# Designing a minibinder for a MazG domain-containing protein

The target is a MazG nucleotide pyrophosphohydrolase domain-containing protein from Gammaproteobacteria.

Target sequence: VREAWQSGDQAHIQEEIGDLLLVAVNLARHMKVNPELALKQSTQKFMTRFRYIEEQVAASERKLTDCELTELDEFWNAAKLALKK

Starting binder sequence: SKTEQALEKAKKAADKAKEILEEAGLDDDDDDDDDDDDTTTAVKTALDIVTDAIDLLLLVIIVEEMAS

The two are predicted to dock like this:
């Protein structure tokens, strides 16, 4: 029965995202950085970069949903350079 | 799936960040002062690696939801 595997996939993703968050919080704690403030600032940066990528992908007559992981990674890195602050 | 692939990349980035911090002496409670500049660089590098991986994971999650 495949429904257990699909439920297991979501739980696996949630657990691994949690592990990543714990690493980031531990780094912030070690550096005495407020993790809530850092997350808010990163969220603002992300949204700005995401809009930039949407515009670039649309200008090339593509859809974000058509991009492979490596292409999304490349778009993200380009957005970082273009919007460097 | 792209989400699973991005999550694996983020896990590898987190593991690499942990290695960088451990090599820079995070468990060095013996108050060794000659590691201060290297420790600051290691933390910046580790934060960049984790942040890049989290950003990519978030991007992929959003794109996958757009496709559904």
């Amino acid at each position: 029965v495949r429904e257990a595997w699909q439920s297991g996939d979501q739980a696996h993703i949630q657990e691994e995202i949690g592990d990543l968050l714990l690493v980031a919080v531990n780094l912030a704690r070690h550096m005495k950085v407020n993790p809530e403030l850092a997350l808010k600032q990163s969220t603002q940066k992300f949204m700005t970069r995401f809009r930039y990528i949407e515009e670039q992908v649309a200008a090339s007559e593509r859809k974000l949903t058509d991009c492979e992981l490596t292409e999304l990674d490349e778009f993200w890195n380009a957005a970082k350079l273009a919007l460097k602050k | 799936s792209k989400t699973e692939q991005a999550l694996e990349k983020a896990k590898k980035a987190a593991d690499k960040a942990k290695e960088i911090l451990e090599e820079a002496g995070l468990d060095d409670d013996d108050d060794d002062d000659d590691d201060d500049d290297d420790t600051t660089t290691a933390v910046k590098t580790a934060l960049d690696i984790v942040t890049d991986a989290i950003d990519l994971l978030l991007l992929v999650i959003i794109v996958e939801e757009m496709a559904s």

Every structure here, and every verdict on whether binding rises, falls or holds, is computed rather than measured.

1. Q: Is predicted binding better after Leu56Phe + Leu58Met in the binder, or not? A: Not better; about the same. Both positions lie in the binder's second helix. Phe56 keeps leucine's contacts with the target's Leu69, Leu72 and Asp73 and also reaches Trp76, while Met58 rests on target Phe46 as leucine did. Elsewhere, binder Asp52 gains a hydrogen bond to target Trp76, but binder Val63 loses target Thr65. The starting design remains the baseline.

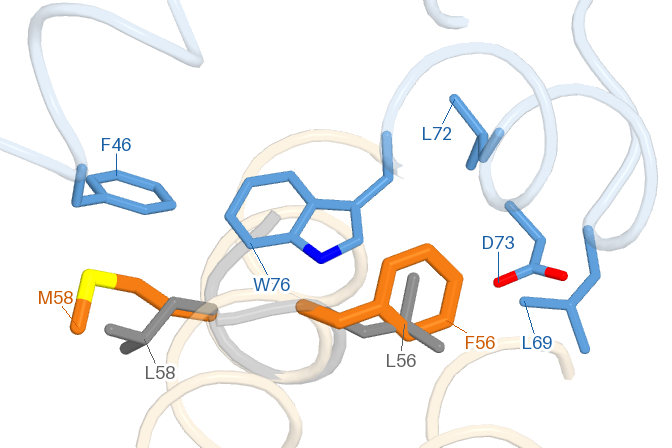
Leu56Phe + Leu58Met beside target Phe46, Leu69, Leu72, Asp73 and Trp76, with old side chains gray, new ones orange and target residues blue. In every panel, a dashed line is a polar contact in that particular model; the text follows the consensus of the predictions, so the two can differ.

2. Q: Does Lys2Thr + Val63Ser improve the modelled fit with the target? A: No, predicted binding worsens, and the model cannot place the binder reliably. In the baseline, Lys2 in the first helix hydrogen-bonds to the backbone of target Cys67 and lies against Glu68. Val63 in the second helix meets target Leu64, Thr65 and Leu72. Threonine may lack lysine's reach, and polar serine may suit the leucines poorly. Neither replacement is kept.

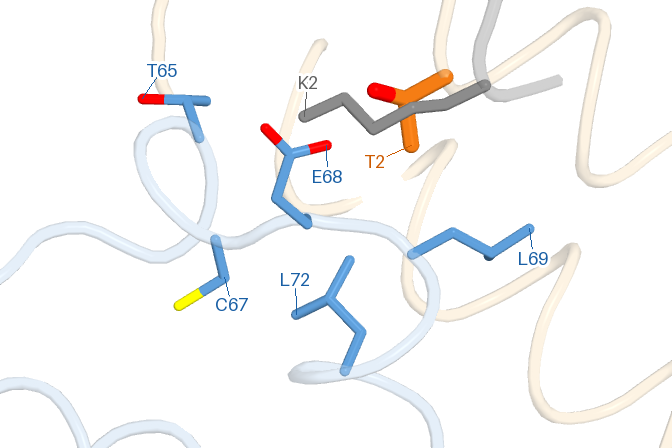
Lys2Thr near target Cys67, Glu68 and Leu69.

3. Q: Is the binder predicted to bind better with Glu4Arg + Asp31Tyr + Leu56Phe? A: Yes, better. Arg4, in the first helix, grazes target Ile13 where glutamate had no lasting contact. Loop position 31 stays clear of the target. Phe56 again adds target Trp76, and binder Asp52 gains a hydrogen bond to that tryptophan and a salt bridge to Arg49. Since Phe56 brought no gain in design 1, it cannot simply take the credit. All three replacements enter the baseline.

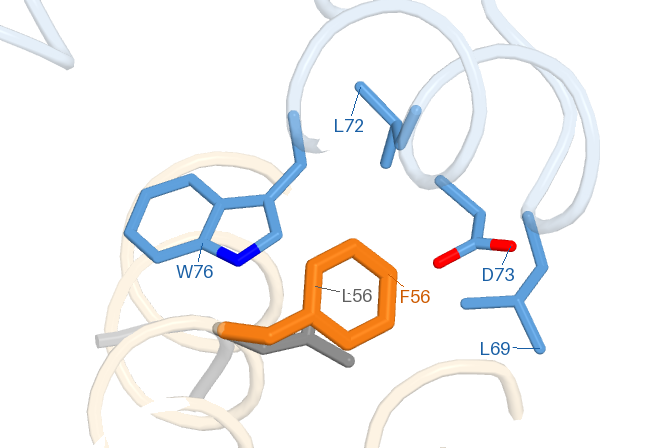
Leu56Phe among target Leu69, Leu72, Asp73 and Trp76.

4. Q: Is the Leu7Met + Val60Leu variant predicted to bind worse than the baseline? A: Yes, it is worse, with no dependable model of the complex. Leu7 in the first helix had rested against target Glu16, and Val60 in the second against target Leu69. Both replacements are hydrophobic but longer, so shape may be the difficulty, though the contacts cannot show where. The baseline stands.

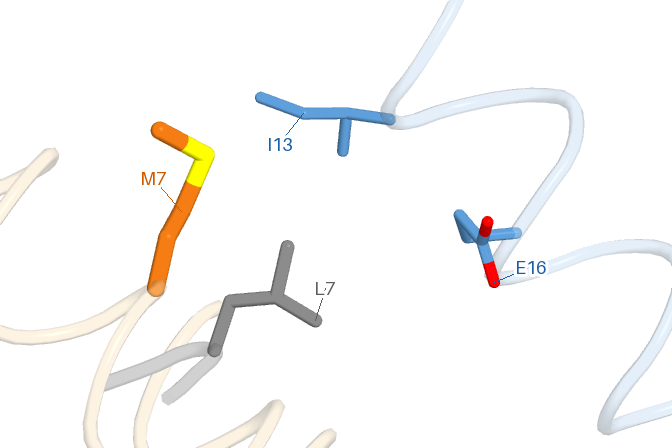
Leu7Met beside target Ile13 and Glu16.

5. Q: Is predicted binding gained or reduced with Arg4Tyr + Phe56Leu? A: Reduced. Tyr4 gives up arginine's faint contact with target Ile13. Leu56 holds target Leu69 and Asp73 but no longer reaches Leu72 or Trp76. Binder Asp52 also loses its salt bridge to target Arg49 and hydrogen bond to Trp76. The phenyl ring may support this whole patch, although position 4 could contribute too. Arg4 and Phe56 stay.

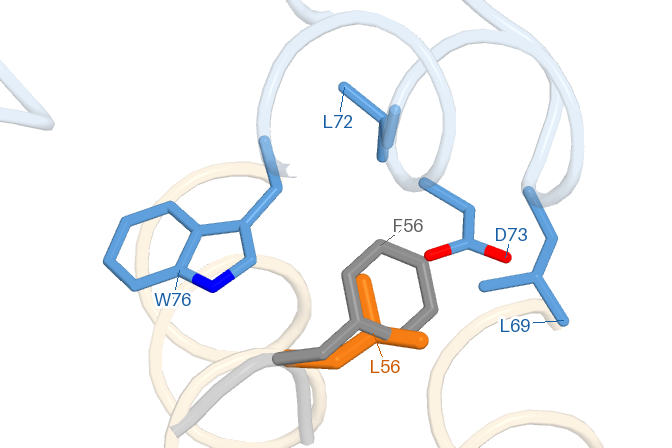
Phe56Leu with target Leu69, Leu72, Asp73 and Trp76.

6. Q: What consequence does Phe56His + Glu65Ser have for predicted binding? A: It becomes weaker, and the binder's placement is uncertain. Glu65, late in the second helix, had no persistent target contact, so suspicion falls on position 56. Histidine's smaller, more polar ring is probably a poorer partner for target Leu69, Leu72 and Trp76. Both replacements are dropped.

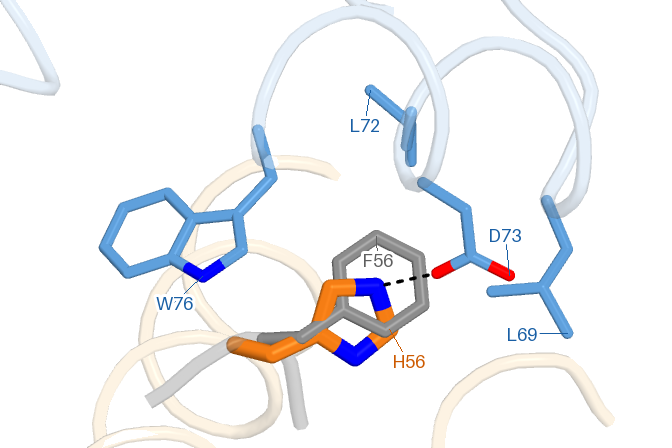
Phe56His alongside target Leu69, Leu72, Asp73 and Trp76.

7. Q: Is predicted binding better after Lys9Met + Asp35Tyr, or not? A: Better, yes. In the first helix, Met9 trades lysine's salt bridge to target Asp73 for light contact with Leu69 and Asp73. In the loop, Asp35 had no stable partner, whereas Tyr35 lies against target His30 and hydrogen-bonds to it. That new anchor plausibly outweighs the lost charge pair. Both replacements join the baseline.

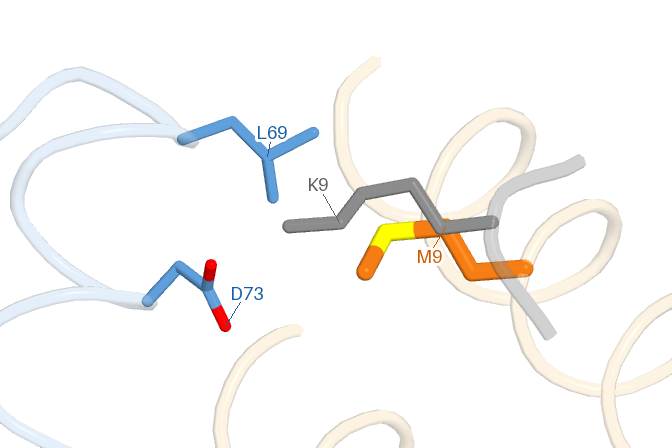
Lys9Met near target Leu69 and Asp73.

8. Q: Does Ala10Gly + Ala46Lys improve modelled complementarity at the interface? A: No, predicted binding worsens sharply, and no trustworthy pose emerges. Ala10 in the first helix had sat against target Leu20, and Ala46 in the second had brushed target Leu27. Glycine removes a methyl group and can loosen a helix, while lysine brings bulk and charge beside a leucine. Either could be responsible, and both alanines stay.

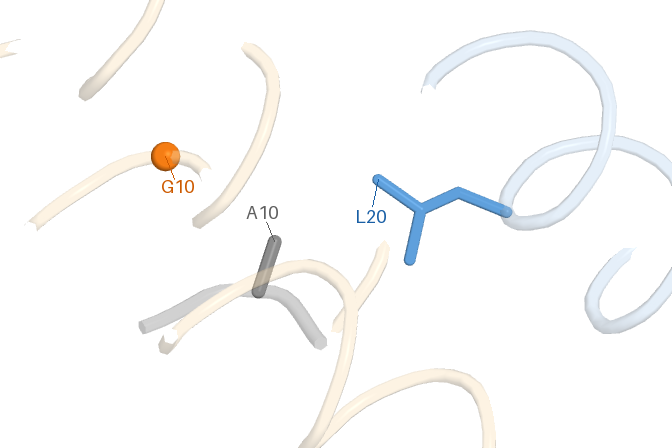
Ala10Gly beside target Leu20, with the variant overlaid on the baseline's pose.

9. Q: Is the binder expected to bind better with Gln5Arg + Asp55Gly? A: Yes, better. Arg5 in the first helix touches target Leu69, as glutamine did. In the second helix, Asp55 had pressed against target Phe46 and Trp76, which Gly55 only skims. Added contact does not explain the gain, but removing a carboxylate from between aromatic rings might, since burying charge is costly. The baseline takes both replacements.

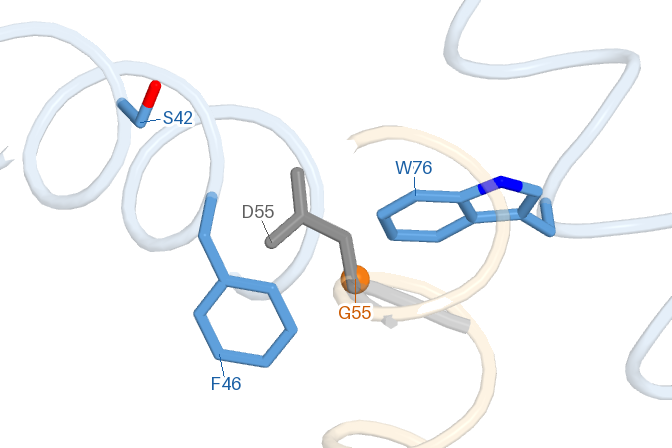
Asp55Gly with target Ser42, Phe46 and Trp76.

10. Q: Is the Arg5Lys + Gly55Val + Met66Phe variant predicted to bind worse than the baseline? A: Yes, it is far worse. Lys5 preserves the contact with target Leu69. Val55 makes fuller contact with target Phe46 and Trp76, but may crowd a spot that favors little bulk. Near the end of the second helix, Phe66 loses methionine's hold on target Leu64 and only grazes Thr65. The blame cannot be divided, and none is kept.

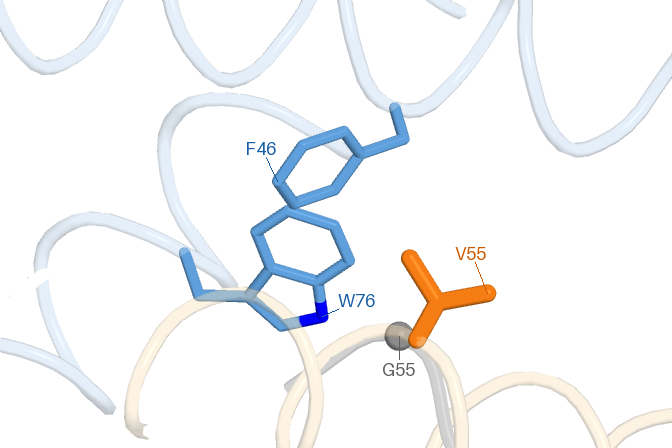
Gly55Val beside target Phe46 and Trp76.

11. Q: Is predicted binding gained or reduced with Leu21Arg + Ala67Thr? A: Greatly reduced, and the complex is no longer modelled with confidence. The binder's Leu21, in the first helix, had met target Leu27, and its Ala67, at the tip of the second, had met target Thr65. Arginine puts charge into a hydrophobic pairing, and branched threonine may not fit alanine's space. The baseline is unchanged.

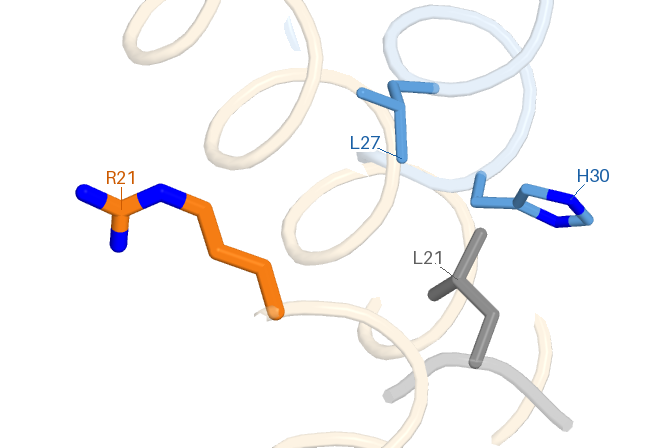
Leu21Arg near target Leu27 and His30, with the variant overlaid on the baseline's pose.

12. Q: What consequence does Tyr35Met + Phe56Tyr have for expected binding? A: It becomes weaker. Met35 loses tyrosine's hydrogen bond to target His30 and scarcely touches it. Tyr56 retains phenylalanine's contacts and adds hydrogen bonds to the backbone of target Leu69 and Asp73. Either the loop anchor matters more, or those bonds fail to repay the cost of burying a hydroxyl. Tyr35 and Phe56 remain.

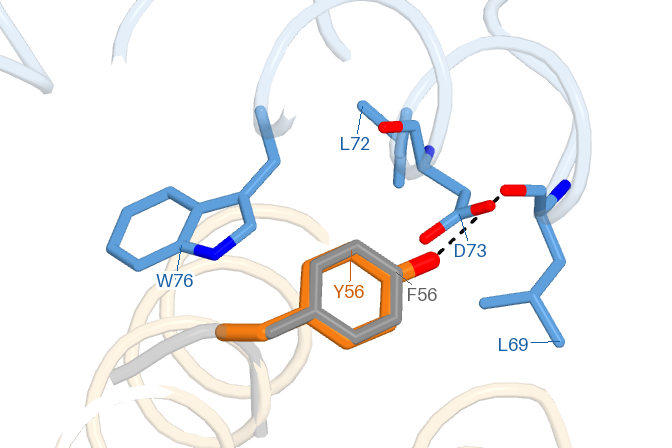
Phe56Tyr among target Leu69, Leu72, Asp73 and Trp76.

13. Q: Is predicted binding better after Leu7Val + Asp52Gln + Val63Ser, or not? A: Not better; it is much worse. Val7 keeps target Ile13 and Glu16 and adds Ile17, though binder Lys11 loses its salt bridge to Glu16. Neutral Gln52, in the second helix, hydrogen-bonds to target Arg49 and Trp76 but forfeits aspartate's salt bridges to Arg49 and Lys80. Ser63 loses target Leu72. The missing charge pairs and thinner hydrophobic cover are both plausible causes. All three are discarded.

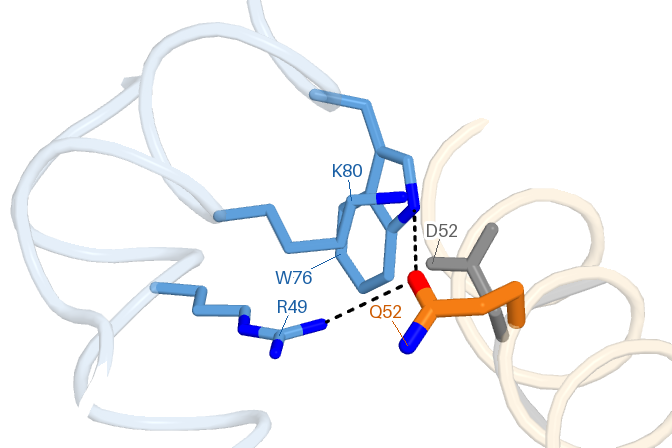
Asp52Gln with target Arg49, Trp76 and Lys80.

14. Q: Does Val43Leu + Leu47Phe improve the modelled fit at the interface? A: Yes, predicted binding improves. These positions sit a turn apart early in the second helix. Leu43 meets target His30 and Met31, as valine did. Phe47 extends leucine's contact with target Leu27 to Ala28 and Met31. The larger side chains probably fill this mostly nonpolar surface better, and both pass into the baseline.

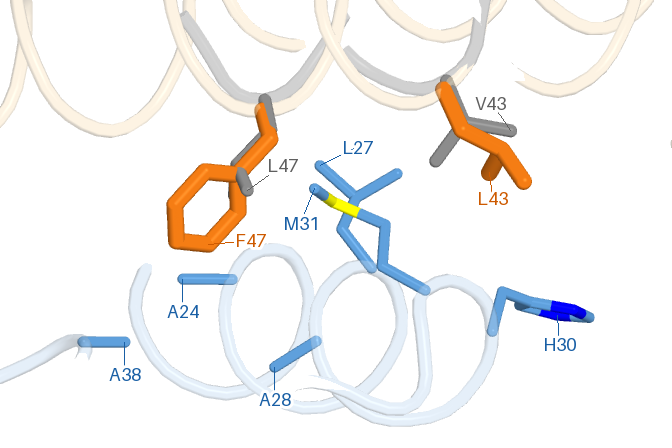
Val43Leu + Leu47Phe beside target Leu27, Ala28, His30 and Met31.

15. Q: Is the binder predicted to bind better with Arg5Gln + Tyr31Glu? A: No, about the same. Gln5 touches target Leu69 just as arginine does. Tyr31 has by now settled against target Arg29 and His30, and Glu31 gives up those contacts, while binder Lys2 gains target Glu68. Neither Arg5 nor Tyr31 seems essential, but the baseline retains both.

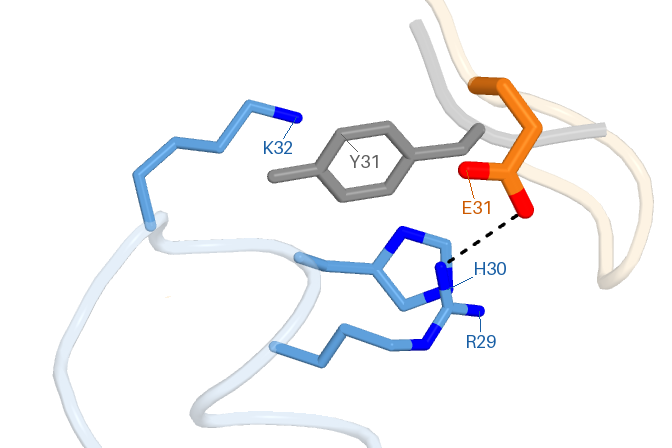
Tyr31Glu near target Arg29, His30 and Lys32.

16. Q: Is the Lys18Phe + Asp28Leu variant predicted to bind worse than the baseline? A: No, it is better. Neither original residue engaged the target consistently. Phe18 in the first helix now rests on target Val23. Leu28 in the loop lies against target Leu27 and His30, and its backbone hydrogen-bonds to His30. Swapping charges for nonpolar side chains appears to widen the hydrophobic interface. Both are carried forward.

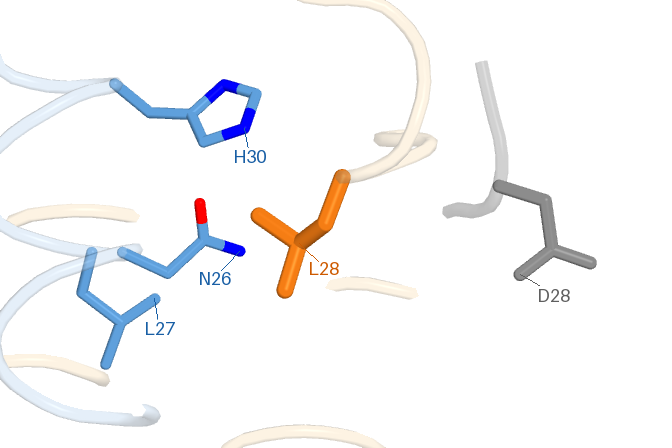
Asp28Leu beside target Asn26, Leu27 and His30, with the earlier binder overlaid on the new pose.

17. Q: Is predicted binding gained or reduced with Asp32Glu + Thr51Val? A: Neither; it is essentially unchanged. In the loop, Glu32 keeps the negative charge and gains a backbone hydrogen bond with target Lys32. In the second helix, threonine had skimmed target Ala24 and Ser42, and the similarly shaped Val51 skims only Ser42. These marginal contacts seem to matter little, and the baseline holds.

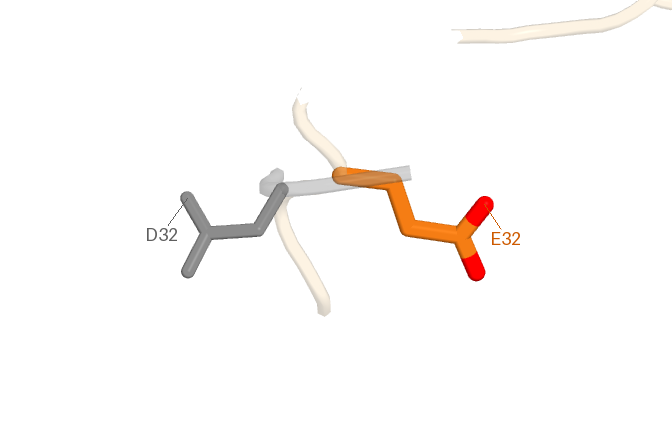
Asp32Glu, with no target residue close enough to be drawn.

18. Q: What consequence does Lys44Arg + Ile54Leu have for predicted binding? A: Little or none. Both are conservative replacements in the second helix. Arg44 lies against target Met31 as lysine did. Leu54 keeps target Leu20 but loses the target's Leu21, while binder Leu59 picks up target Phe46, perhaps in compensation. Neither is adopted.

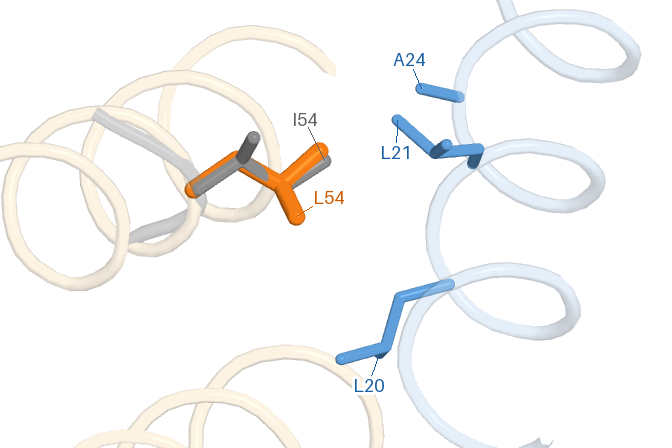
Ile54Leu with target Leu20, Leu21 and Ala24.

The best binder overall is design 16, which has a confidently modelled interface and is predicted to bind far better than the start. It carries Glu4Arg + Gln5Arg + Lys9Met + Lys18Phe + Asp28Leu + Asp31Tyr + Asp35Tyr + Val43Leu + Leu47Phe + Asp55Gly + Leu56Phe.

Final binder sequence: SKTRRALEMAKKAADKAFEILEEAGLDLDDYDDDYDDDTTTALKTAFDIVTDAIGFLLLVIIVEEMAS

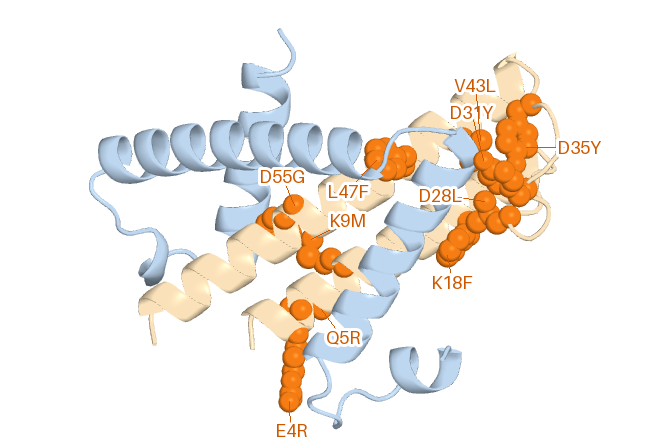
The whole final complex, with the target pale blue, the binder pale orange and side chains that differ from the start as orange spheres.

What does this target want from a binder? Replacements were always tested in groups, so the preferences at single positions are inferences. The predictions favor broad hydrophobic coverage of two regions. Around target Val23, Leu27, His30 and Met31, they favor large nonpolar side chains at binder positions 18, 28, 43 and 47, with a tyrosine at 35 to hydrogen-bond to His30. Around target Phe46, Phe50, Leu64, Leu69, Leu72 and Trp76, they favor phenylalanine at binder position 56, supported by Leu59, Val60, Ile62, Val63 and Met66. Beside these, they favor glycine at binder position 55 and an aspartate at 52 to pair with target Arg49 and Lys80.

Binder positions 5, 31, 32, 44, 51 and 54 appear tolerant of the alternatives tried. The predictions argue against charge at binder positions 21 and 46, which face target Leu27, and against serine at 63, polar rings at 56 and added bulk at 55. They also favor leaving binder Lys2, Leu7, Ala10 and Ala67 as they are.